Interviewer: The target is the [ribosomal protein bS18]-alanine N-acetyltransferase from Chloroflexota, possibly a single domain of it: MSMEIRRMTLEDLPAVIELDKLSFSLPWPERSFRFELTDNPASRCWVAEMDGRIVGMLVAWMLVDEAHIATLATHPDHRRQGIARKLLEHALRYMSREGAISSFLEVRESNAAAREMYRKFGYEETGRRKRYYKDTGEDAILMTLNGLDRYNT

The starting design is a 69-residue minibinder: SFLERAIEALRKDPSPEGRRKRRILEEVRDAIARGEFARGGWFGWLAELLSANPEVARAFADANELLRQ

Folding the sequences together gives this model.
Amino acid sequence: MSMEIRRMTLEDLPAVIELDKLSFSLPWPERSFRFELTDNPASRCWVAEMDGRIVGMLVAWMLVDEAHIATLATHPDHRRQGIARKLLEHALRYMSREGAISSFLEVRESNAAAREMYRKFGYEETGRRKRYYKDTGEDAILMTLNGLDRYNT
Amino acid sequence: SFLERAIEALRKDPSPEGRRKRRILEEVRDAIARGEFARGGWFGWLAELLSANPEVARAFADANELLRQ
């Protein structure tokens, strides 16, 4: 019944890979997740765990003062329980304490739910990359959040 | 962006190593600008590139450290 957000570990990889496959049509290969956990000092990775099961994950890169959200997924069986919002809030607070002042992400033009969630966090649409996603030919919307120090409490 | 800031900072380093790092980052920037990427855009592609190319990964890590100073 309780949910916990914690740092991702190598032991989480099988569940994270499965979640990624369930969430996206073009999932990351295993070695990309492994690289994030073992060889990328910029990487900040979290999971949401509920009743011993991984129900969400977030991968971000901390580049100087920029927090880049690389991927964010919630298990399909647990959607609309605020898991994605809780993961993102946790990550932004953490990276703000480490010195992030802005955050960037890219989202499918058609993903209205995610765009609305990011807007509620204070992200603004700041650009577009035409025909960015290979599977659909769909544009990517670039979103930026400034003033991240507001999360440093 | 991080890449643009890193490339600009490396213009101030005339050493052979500084020029090599700048060239690496310029090529990554240009590939990102031209590339059609799957999900997550350039992040997934770049993560795989870094995992397979230690010299590129080192250039990124060094640039990150340089700009934090």

Where do they meet?

Designer: Every structure and binding verdict here comes from computation rather than experiment. The binder's third helix lies against target Phe35, Trp61, His68 and Glu106. The loop before it reaches target Asp20, Trp28 and Tyr132, while the first and fourth helices meet target Leu63 and Val64.

Interviewer: Should Phe2Leu/Glu55Ala go forward?

Designer: No, it is predicted to undermine binding severely. Binder Phe2, in the first helix, rests against target Leu63 and Val64, while Glu55, in the fourth, has no steady partner. The variant cannot be placed reliably. Losing the ring may matter, but this trial doesn't separate the substitutions. The starting sequence remains the working design.

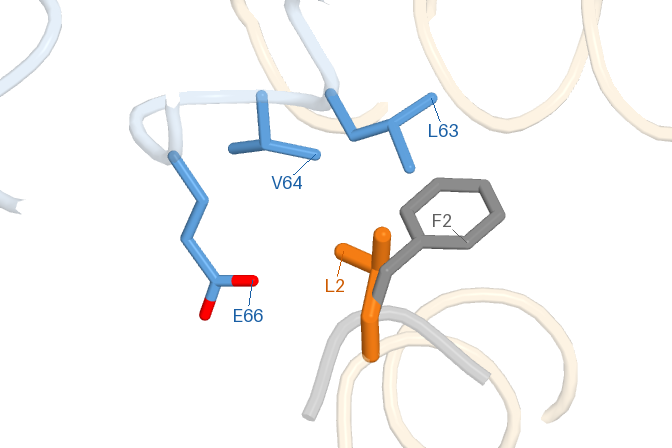
Phe2Leu near target Leu63, Val64 and Glu66, with the old side chain gray, the new one orange and target residues blue. Only one of the repeated predictions is pictured each time, with dashes for its possible hydrogen bonds; the text follows the consensus of the predictions, so the two can differ.

Interviewer: Quick check on Ile32Trp/Arg39His: gain, loss or wash?

Designer: A large predicted gain, and both enter the working design. In the binder's second helix, Ile32 has no steady contact, whereas tryptophan lies against target Arg129 and Leu142 and makes a backbone hydrogen bond to Arg129. In the loop, histidine only grazes target Leu26, giving up arginine's salt bridge to Asp20 and packing against Phe24 and Trp28. Binder Phe60 gains target Trp61, and binder Trp42 loses its hydrogen bond to Glu106. The new contacts presumably outweigh the losses.

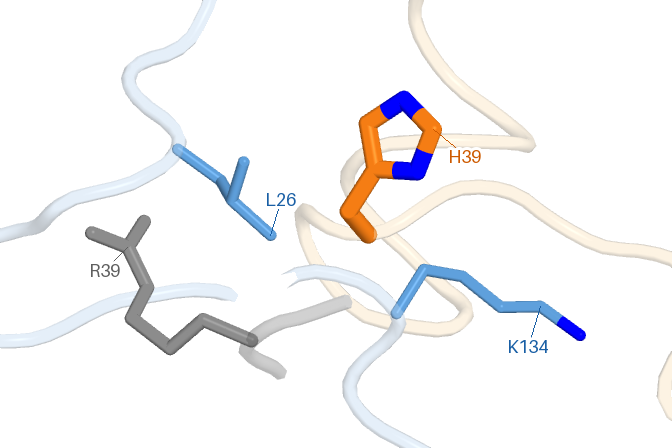
Arg39His near target Leu26 and Lys134, with the old binder laid onto the new pose.

Interviewer: Does Phe2Met/Arg34Phe leave binding unchanged?

Designer: No, predicted binding falls sharply. Binder Phe2 covers target Leu63 and Val64, with a backbone hydrogen bond to Glu66, while Arg34, in the second helix, skims target Arg129. No dependable arrangement emerges for the variant. Both replacements of Phe2 accompany large losses, suggesting its ring matters, though neither comes alone.

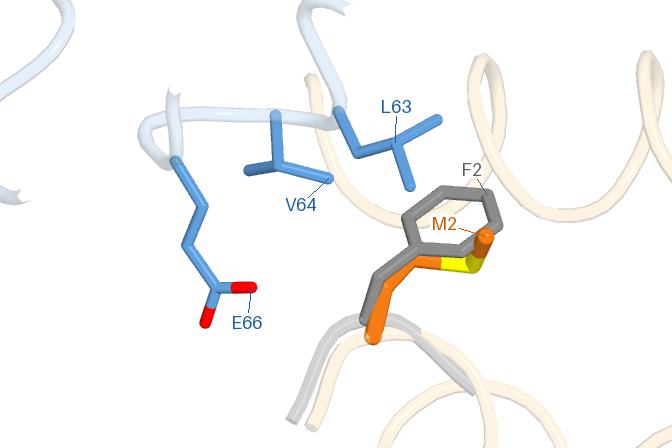
Phe2Met near target Leu63, Val64 and Glu66.

Interviewer: Would skipping Phe43Gln/Leu67Gln mean missing a better binder?

Designer: No, modelled binding declines steeply. Binder Phe43, in the third helix, sits against target Trp61, His68 and Ala70, and Leu67, in the fourth, against target Val64. Polar glutamines may replace that packing poorly, but the new complex is too uncertain to inspect.

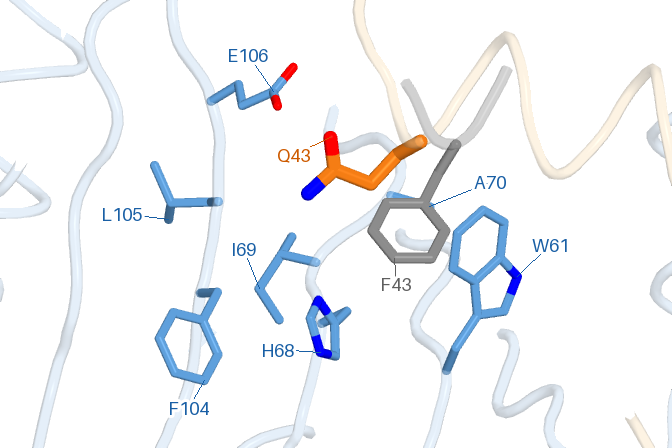
Phe43Gln near target Trp61, His68, Ala70 and Glu106.

Interviewer: How does binding shift, if at all, with Arg34Tyr/Phe43Met?

Designer: It shifts downward in the prediction. Tyrosine brushes target Arg129 as arginine does, and methionine keeps phenylalanine's partners, target Trp61, His68 and Ala70. The contacts don't explain the decline, and neither substitution is kept.

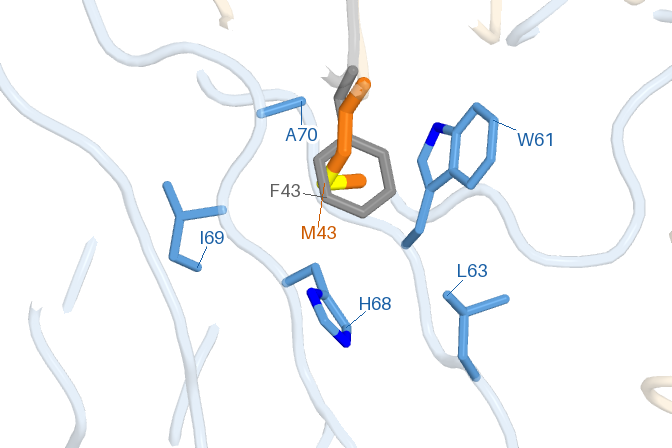
Phe43Met near target Trp61, His68 and Ala70.

Interviewer: How does Trp32Ile/Phe43Lys compare with the working design?

Designer: It is predicted to do better, and becomes the working design. Binder Lys43 keeps the packing against target Trp61, His68 and Ala70, adding a salt bridge to Glu106 and hydrogen bonds to the Ile69 and Phe104 backbones. Lysine's hydrocarbon stem and charged tip plausibly suit an aromatic pocket with an acid beside it. Binder Ile32 retains only the backbone bond to target Arg129. Binder Trp42 regains its bond to target Glu106 and meets Trp61 and His68, while binder Leu50 and Phe60 leave Trp61. Neither substitution can take sole credit.

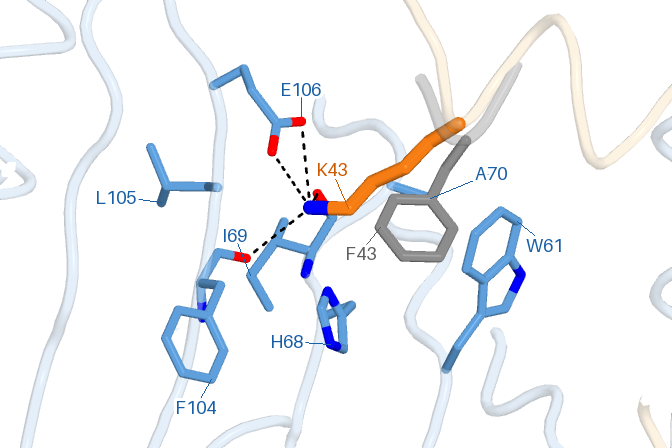
Phe43Lys near target Trp61, His68, Ile69, Ala70, Phe104 and Glu106.

Interviewer: Should Ile32Tyr/Trp42Leu go into affinity maturation?

Designer: No, it is expected to weaken binding. Binder Tyr32 adds packing and a hydrogen bond to target Arg129. In the third helix, Leu42 stays against target Glu106 and Tyr132 but loses Trp61, His68 and the hydrogen bond to Glu106. Leucine lacks tryptophan's broad ring and its NH donor, which may cost more than tyrosine supplies.

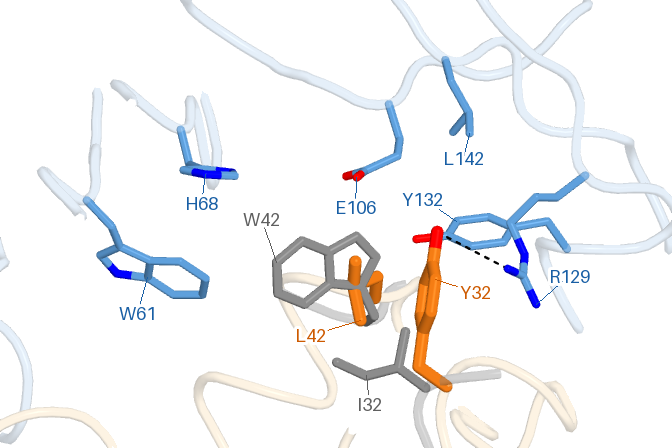
Ile32Tyr/Trp42Leu near target Trp61, His68, Glu106, Arg129 and Tyr132.

Interviewer: Is Ala33Leu/Ala61Ser a gain, a loss or a wash?

Designer: A predicted loss. Binder position 33, in the second helix, keeps its backbone hydrogen bond to target Arg129, and position 61, in the fourth, still just reaches target Pro41. These unchanged contacts offer no explanation.

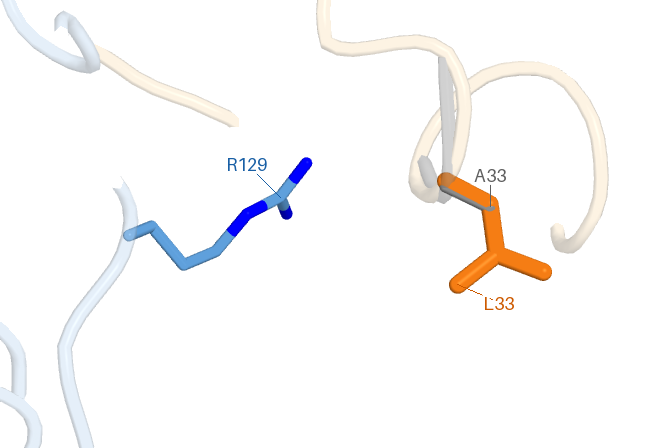
Ala33Leu beside target Arg129.

Interviewer: Does binding stay the same with His39Arg/Leu50Met/Asn64Leu?

Designer: No, computed binding goes up, and all three join the working design. Binder His39 rests on target Pro29, whereas arginine forms a salt bridge with Asp20, hydrogen-bonds to Thr71 and lies against Phe24, Leu26 and Trp28. Its flat, charged end seems suited to an acid among aromatic rings, although the earlier gain with histidine shows it isn't indispensable.

In the third helix, Met50 keeps target Phe35 and also reaches Trp61. In the fourth, Leu64 trades hydrogen bonds to the target's Met62 and Val64 backbones for nonpolar contact with Pro41 and Ala42, keeping Leu63. The binder's loop also gains backbone hydrogen bonds, from Gly35 to target Arg129 and from Phe37 to target Tyr132 and Lys134. Any of these could contribute.

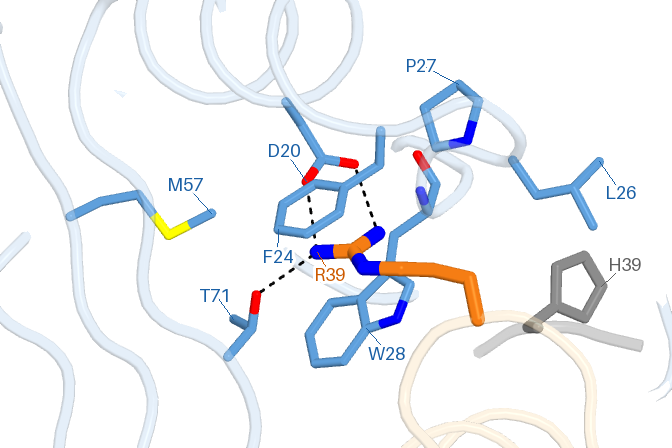
His39Arg near target Asp20, Phe24, Leu26, Trp28 and Thr71.

Interviewer: Would leaving out Ala33Ser/Met50Leu/Phe60Ile cost us a better binder?

Designer: No, predicted binding is far weaker. Binder Ser33 preserves the backbone bond to target Arg129, but Leu50 loses target Trp61. In the fourth helix, Phe60 covers target Ala42, Trp61 and Leu63, while isoleucine finds no steady partner. Binder Phe2 and Leu64 lose contacts too, so shorter, branched side chains may underfill a shared hydrophobic patch.

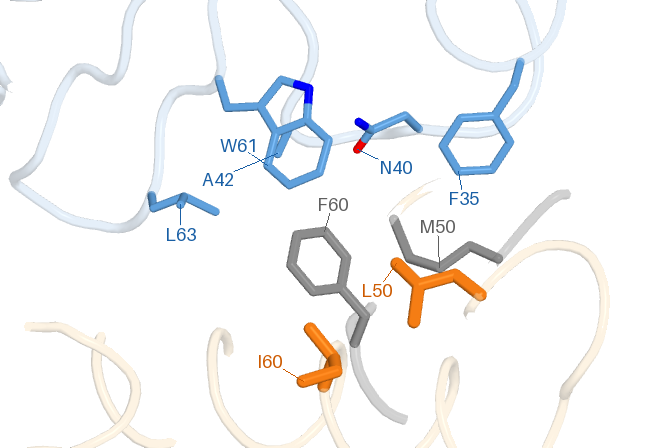
Met50Leu/Phe60Ile near target Phe35, Ala42, Trp61 and Leu63.

Interviewer: Can you tell me whether binding shifts with Gly41Ala/Trp42Phe?

Designer: It shifts far downward in the model. Binder Ala41, in the loop, settles against target Tyr132, which glycine only skims. Phe42 touches target Glu106 but cannot donate tryptophan's hydrogen bond, and loses Trp61 and His68. The backbone bonds from binder Gly35 and Phe37 also disappear. An aromatic ring alone may be insufficient at 42, or the added methyl at 41 may disturb the loop.

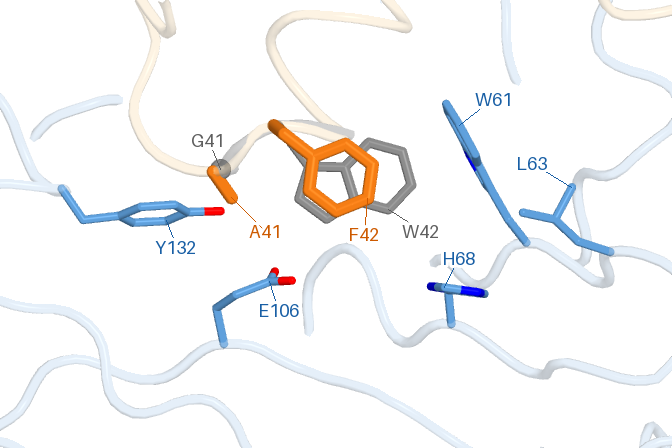
Gly41Ala/Trp42Phe near target Trp61, His68, Glu106 and Tyr132.

Interviewer: Evaluate Ala38Val/Gly41Pro against the working design.

Designer: It is predicted to underperform. In the binder's loop, Ala38 lightly touches target Leu26, Tyr133 and Lys134, and valine only Lys134. Pro41 gains packing against target Tyr132 and Tyr133, but binder Phe37 loses both backbone bonds and Gly35 switches from target Arg129 to Lys134. Both new residues restrict the backbone, which may distort the loop's fit.

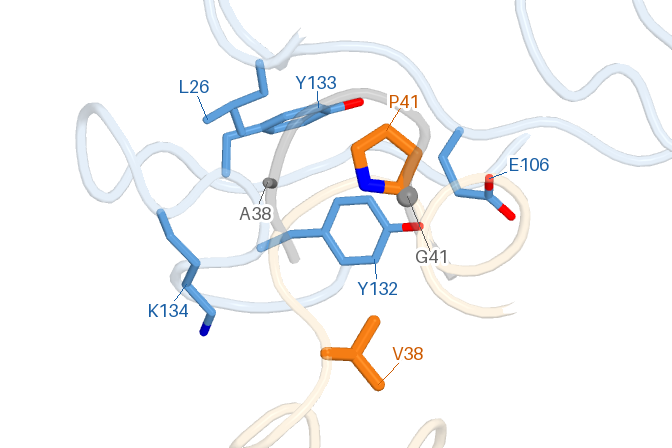
Ala38Val/Gly41Pro near target Leu26, Tyr132, Tyr133 and Lys134.

Interviewer: Should Lys43Gln/Leu64Asn be carried forward?

Designer: No, it greatly undermines predicted binding. Neutral Gln43 keeps target Trp61 and Ala70 but loses His68 and the Glu106 salt bridge. Asn64 exchanges packing against target Pro41, Ala42 and Leu63 for a hydrogen bond to the Val64 backbone. The binder's backbone bonds to target Arg129 go as well. Lost charge pairing and lost packing are both plausible causes.

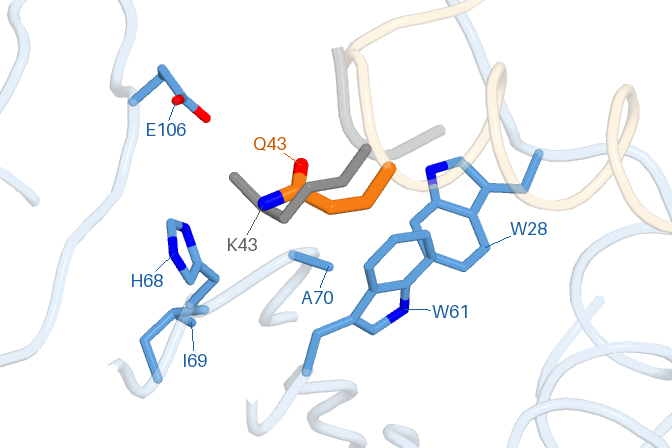
Lys43Gln near target Trp61, His68, Ala70 and Glu106.

Interviewer: Gain, loss or wash for Arg5Asn/Ile32Gln/Trp42Lys?

Designer: A large computed loss. Binder Arg5, in the first helix, forms salt bridges with target Asp65 and Glu66, which asparagine cannot do. Ile32 has a backbone bond to target Arg129, and Trp42 supplies the ring against target Trp61 and His68. The variant has no trustworthy placement, so blaming the missing charge or ring is only inference.

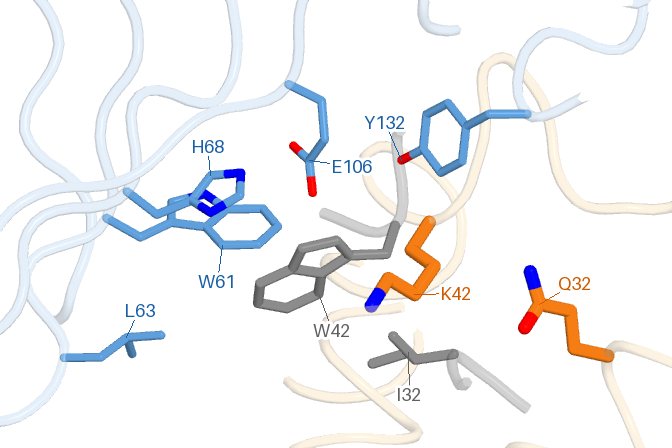
Ile32Gln/Trp42Lys with target Trp61, His68, Glu106 and Tyr132.

Interviewer: If Met50Leu/Phe60Ile stays off the panel, do we miss a better binder?

Designer: No, expected binding drops steeply. Binder Leu50 again keeps only target Phe35, Ile60 has no steady contact, and binder Phe2 and Leu64 lose packing. The earlier loss therefore doesn't require Ala33Ser. This pair is sufficient, though each member's share is unresolved.

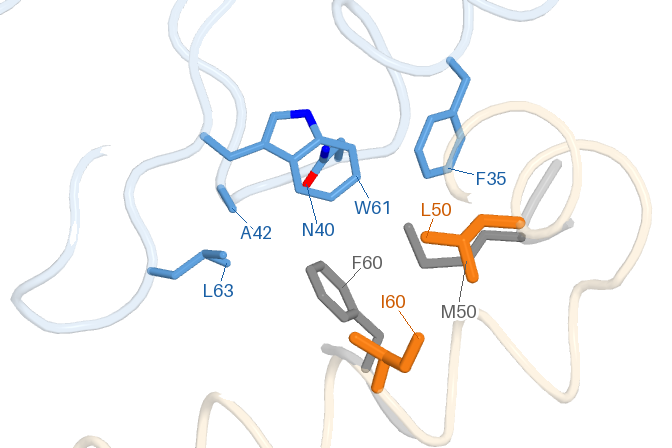
Met50Leu/Phe60Ile beside target Phe35, Ala42, Trp61 and Leu63.

Interviewer: Does Gly44Ala/Trp45Phe move binding either way?

Designer: Predicted binding hardly shifts, so the working design stays. In the binder's third helix, position 44 grazes target Trp28 with either residue, and neither ring at 45 has a steady partner. Their small part in the interface probably explains the tolerance.

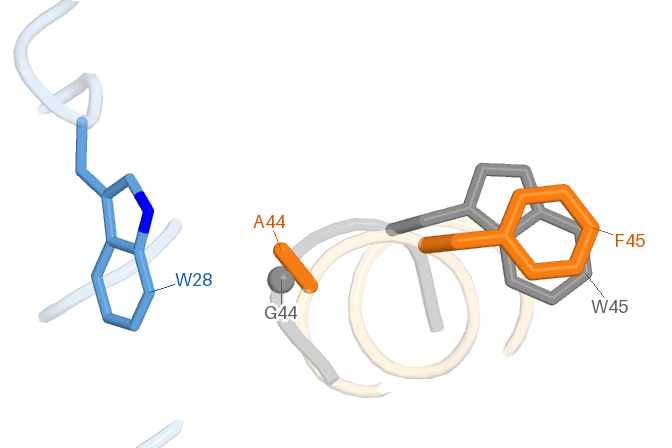
Gly44Ala/Trp45Phe with target Trp28.

Interviewer: How does Arg34Lys/Glu36Ala compare with the working design?

Designer: It roughly matches it in the prediction, and isn't adopted. Binder Lys34 skims target Arg129 as arginine does. In the loop, Ala36 stays against target Lys134 but gives up glutamate's salt bridge to Arg131. That bridge seems to add little, perhaps because water competes for both charges.

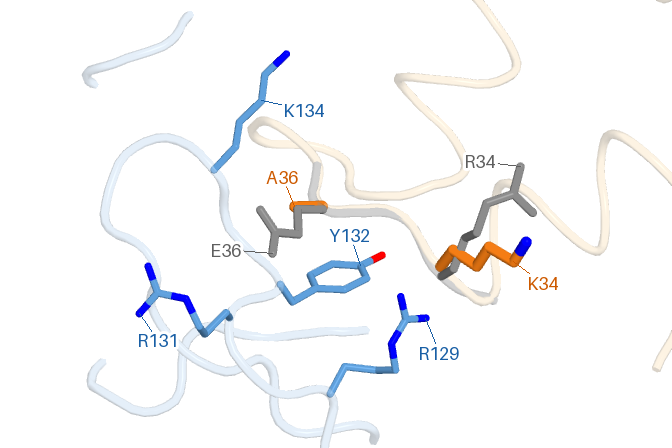
Arg34Lys/Glu36Ala near target Arg129, Arg131 and Lys134.

Interviewer: Evaluate how Gly40Pro/Phe60Tyr affects the binder.

Designer: It is expected to underperform the working design. In the loop, Pro40 rests on target Leu26, replacing glycine's faint contacts with Trp28 and Ala70, and binder Phe37 loses its backbone bonds. Tyr60 keeps target Trp61 and Leu63 but loses Ala42. Either a stiffened loop or a hydroxyl in a nonpolar patch could be responsible.

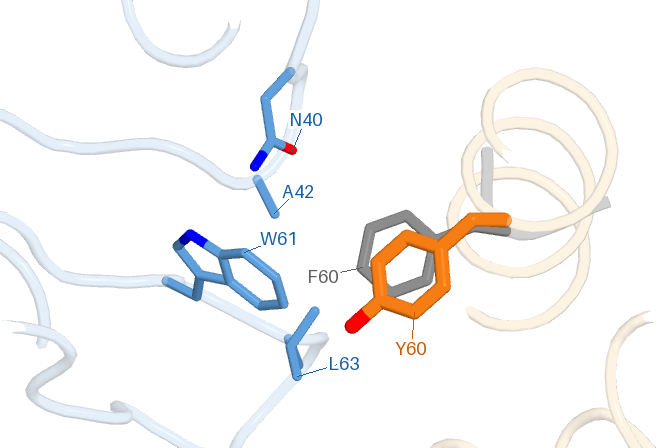
Phe60Tyr near target Asn40, Ala42, Trp61 and Leu63.

Interviewer: Which design comes out best overall?

Designer: The one carrying Phe43Lys/Leu50Met/Asn64Leu, with positions 32 and 39 back at their starting residues. It is predicted to bind far better than the start, with a confidently modelled interface: SFLERAIEALRKDPSPEGRRKRRILEEVRDAIARGEFARGGWKGWLAELMSANPEVARAFADALELLRQ

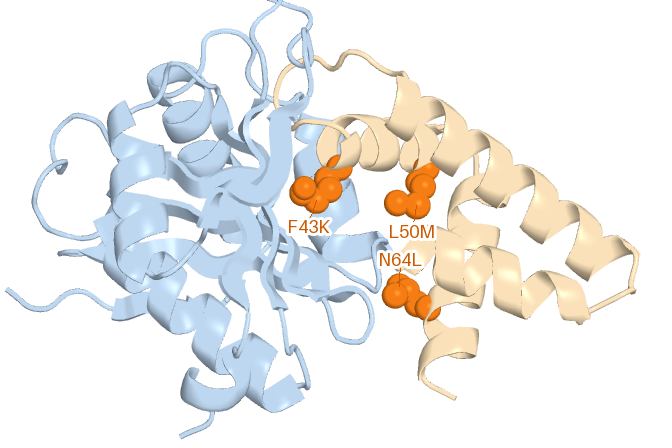
The final complex, with the target pale blue, the binder pale orange and side chains that differ from the start as orange spheres.

Interviewer: What does this target want from a binder?

Designer: The substitutions come in groups, so individual preferences are inferred. Around target Trp61, His68 and Glu106, the predictions favor side chains that combine packing with a polar bond: tryptophan at binder position 42 and lysine at 43. Arginine at 39 plays a similar part at target Asp20 and Trp28, though histidine there is workable.

Across target Phe35, Pro41, Ala42, Trp61 and Leu63, they favor a well-filled hydrophobic surface made of binder Met50, Phe60 and Leu64. They also favor keeping binder Phe2 and Leu67 against target Val64, and binder Arg5 beside the acidic Asp65 and Glu66. Glycines at binder positions 40 and 41 appear to help the loop pair its backbone with target Tyr132 and Lys134.

Binder positions 34, 36, 44 and 45 tolerate some change. The predictions argue against replacing Trp42, stiffening the loop, putting glutamine at 43, or making the hydrophobic contacts shorter or more polar.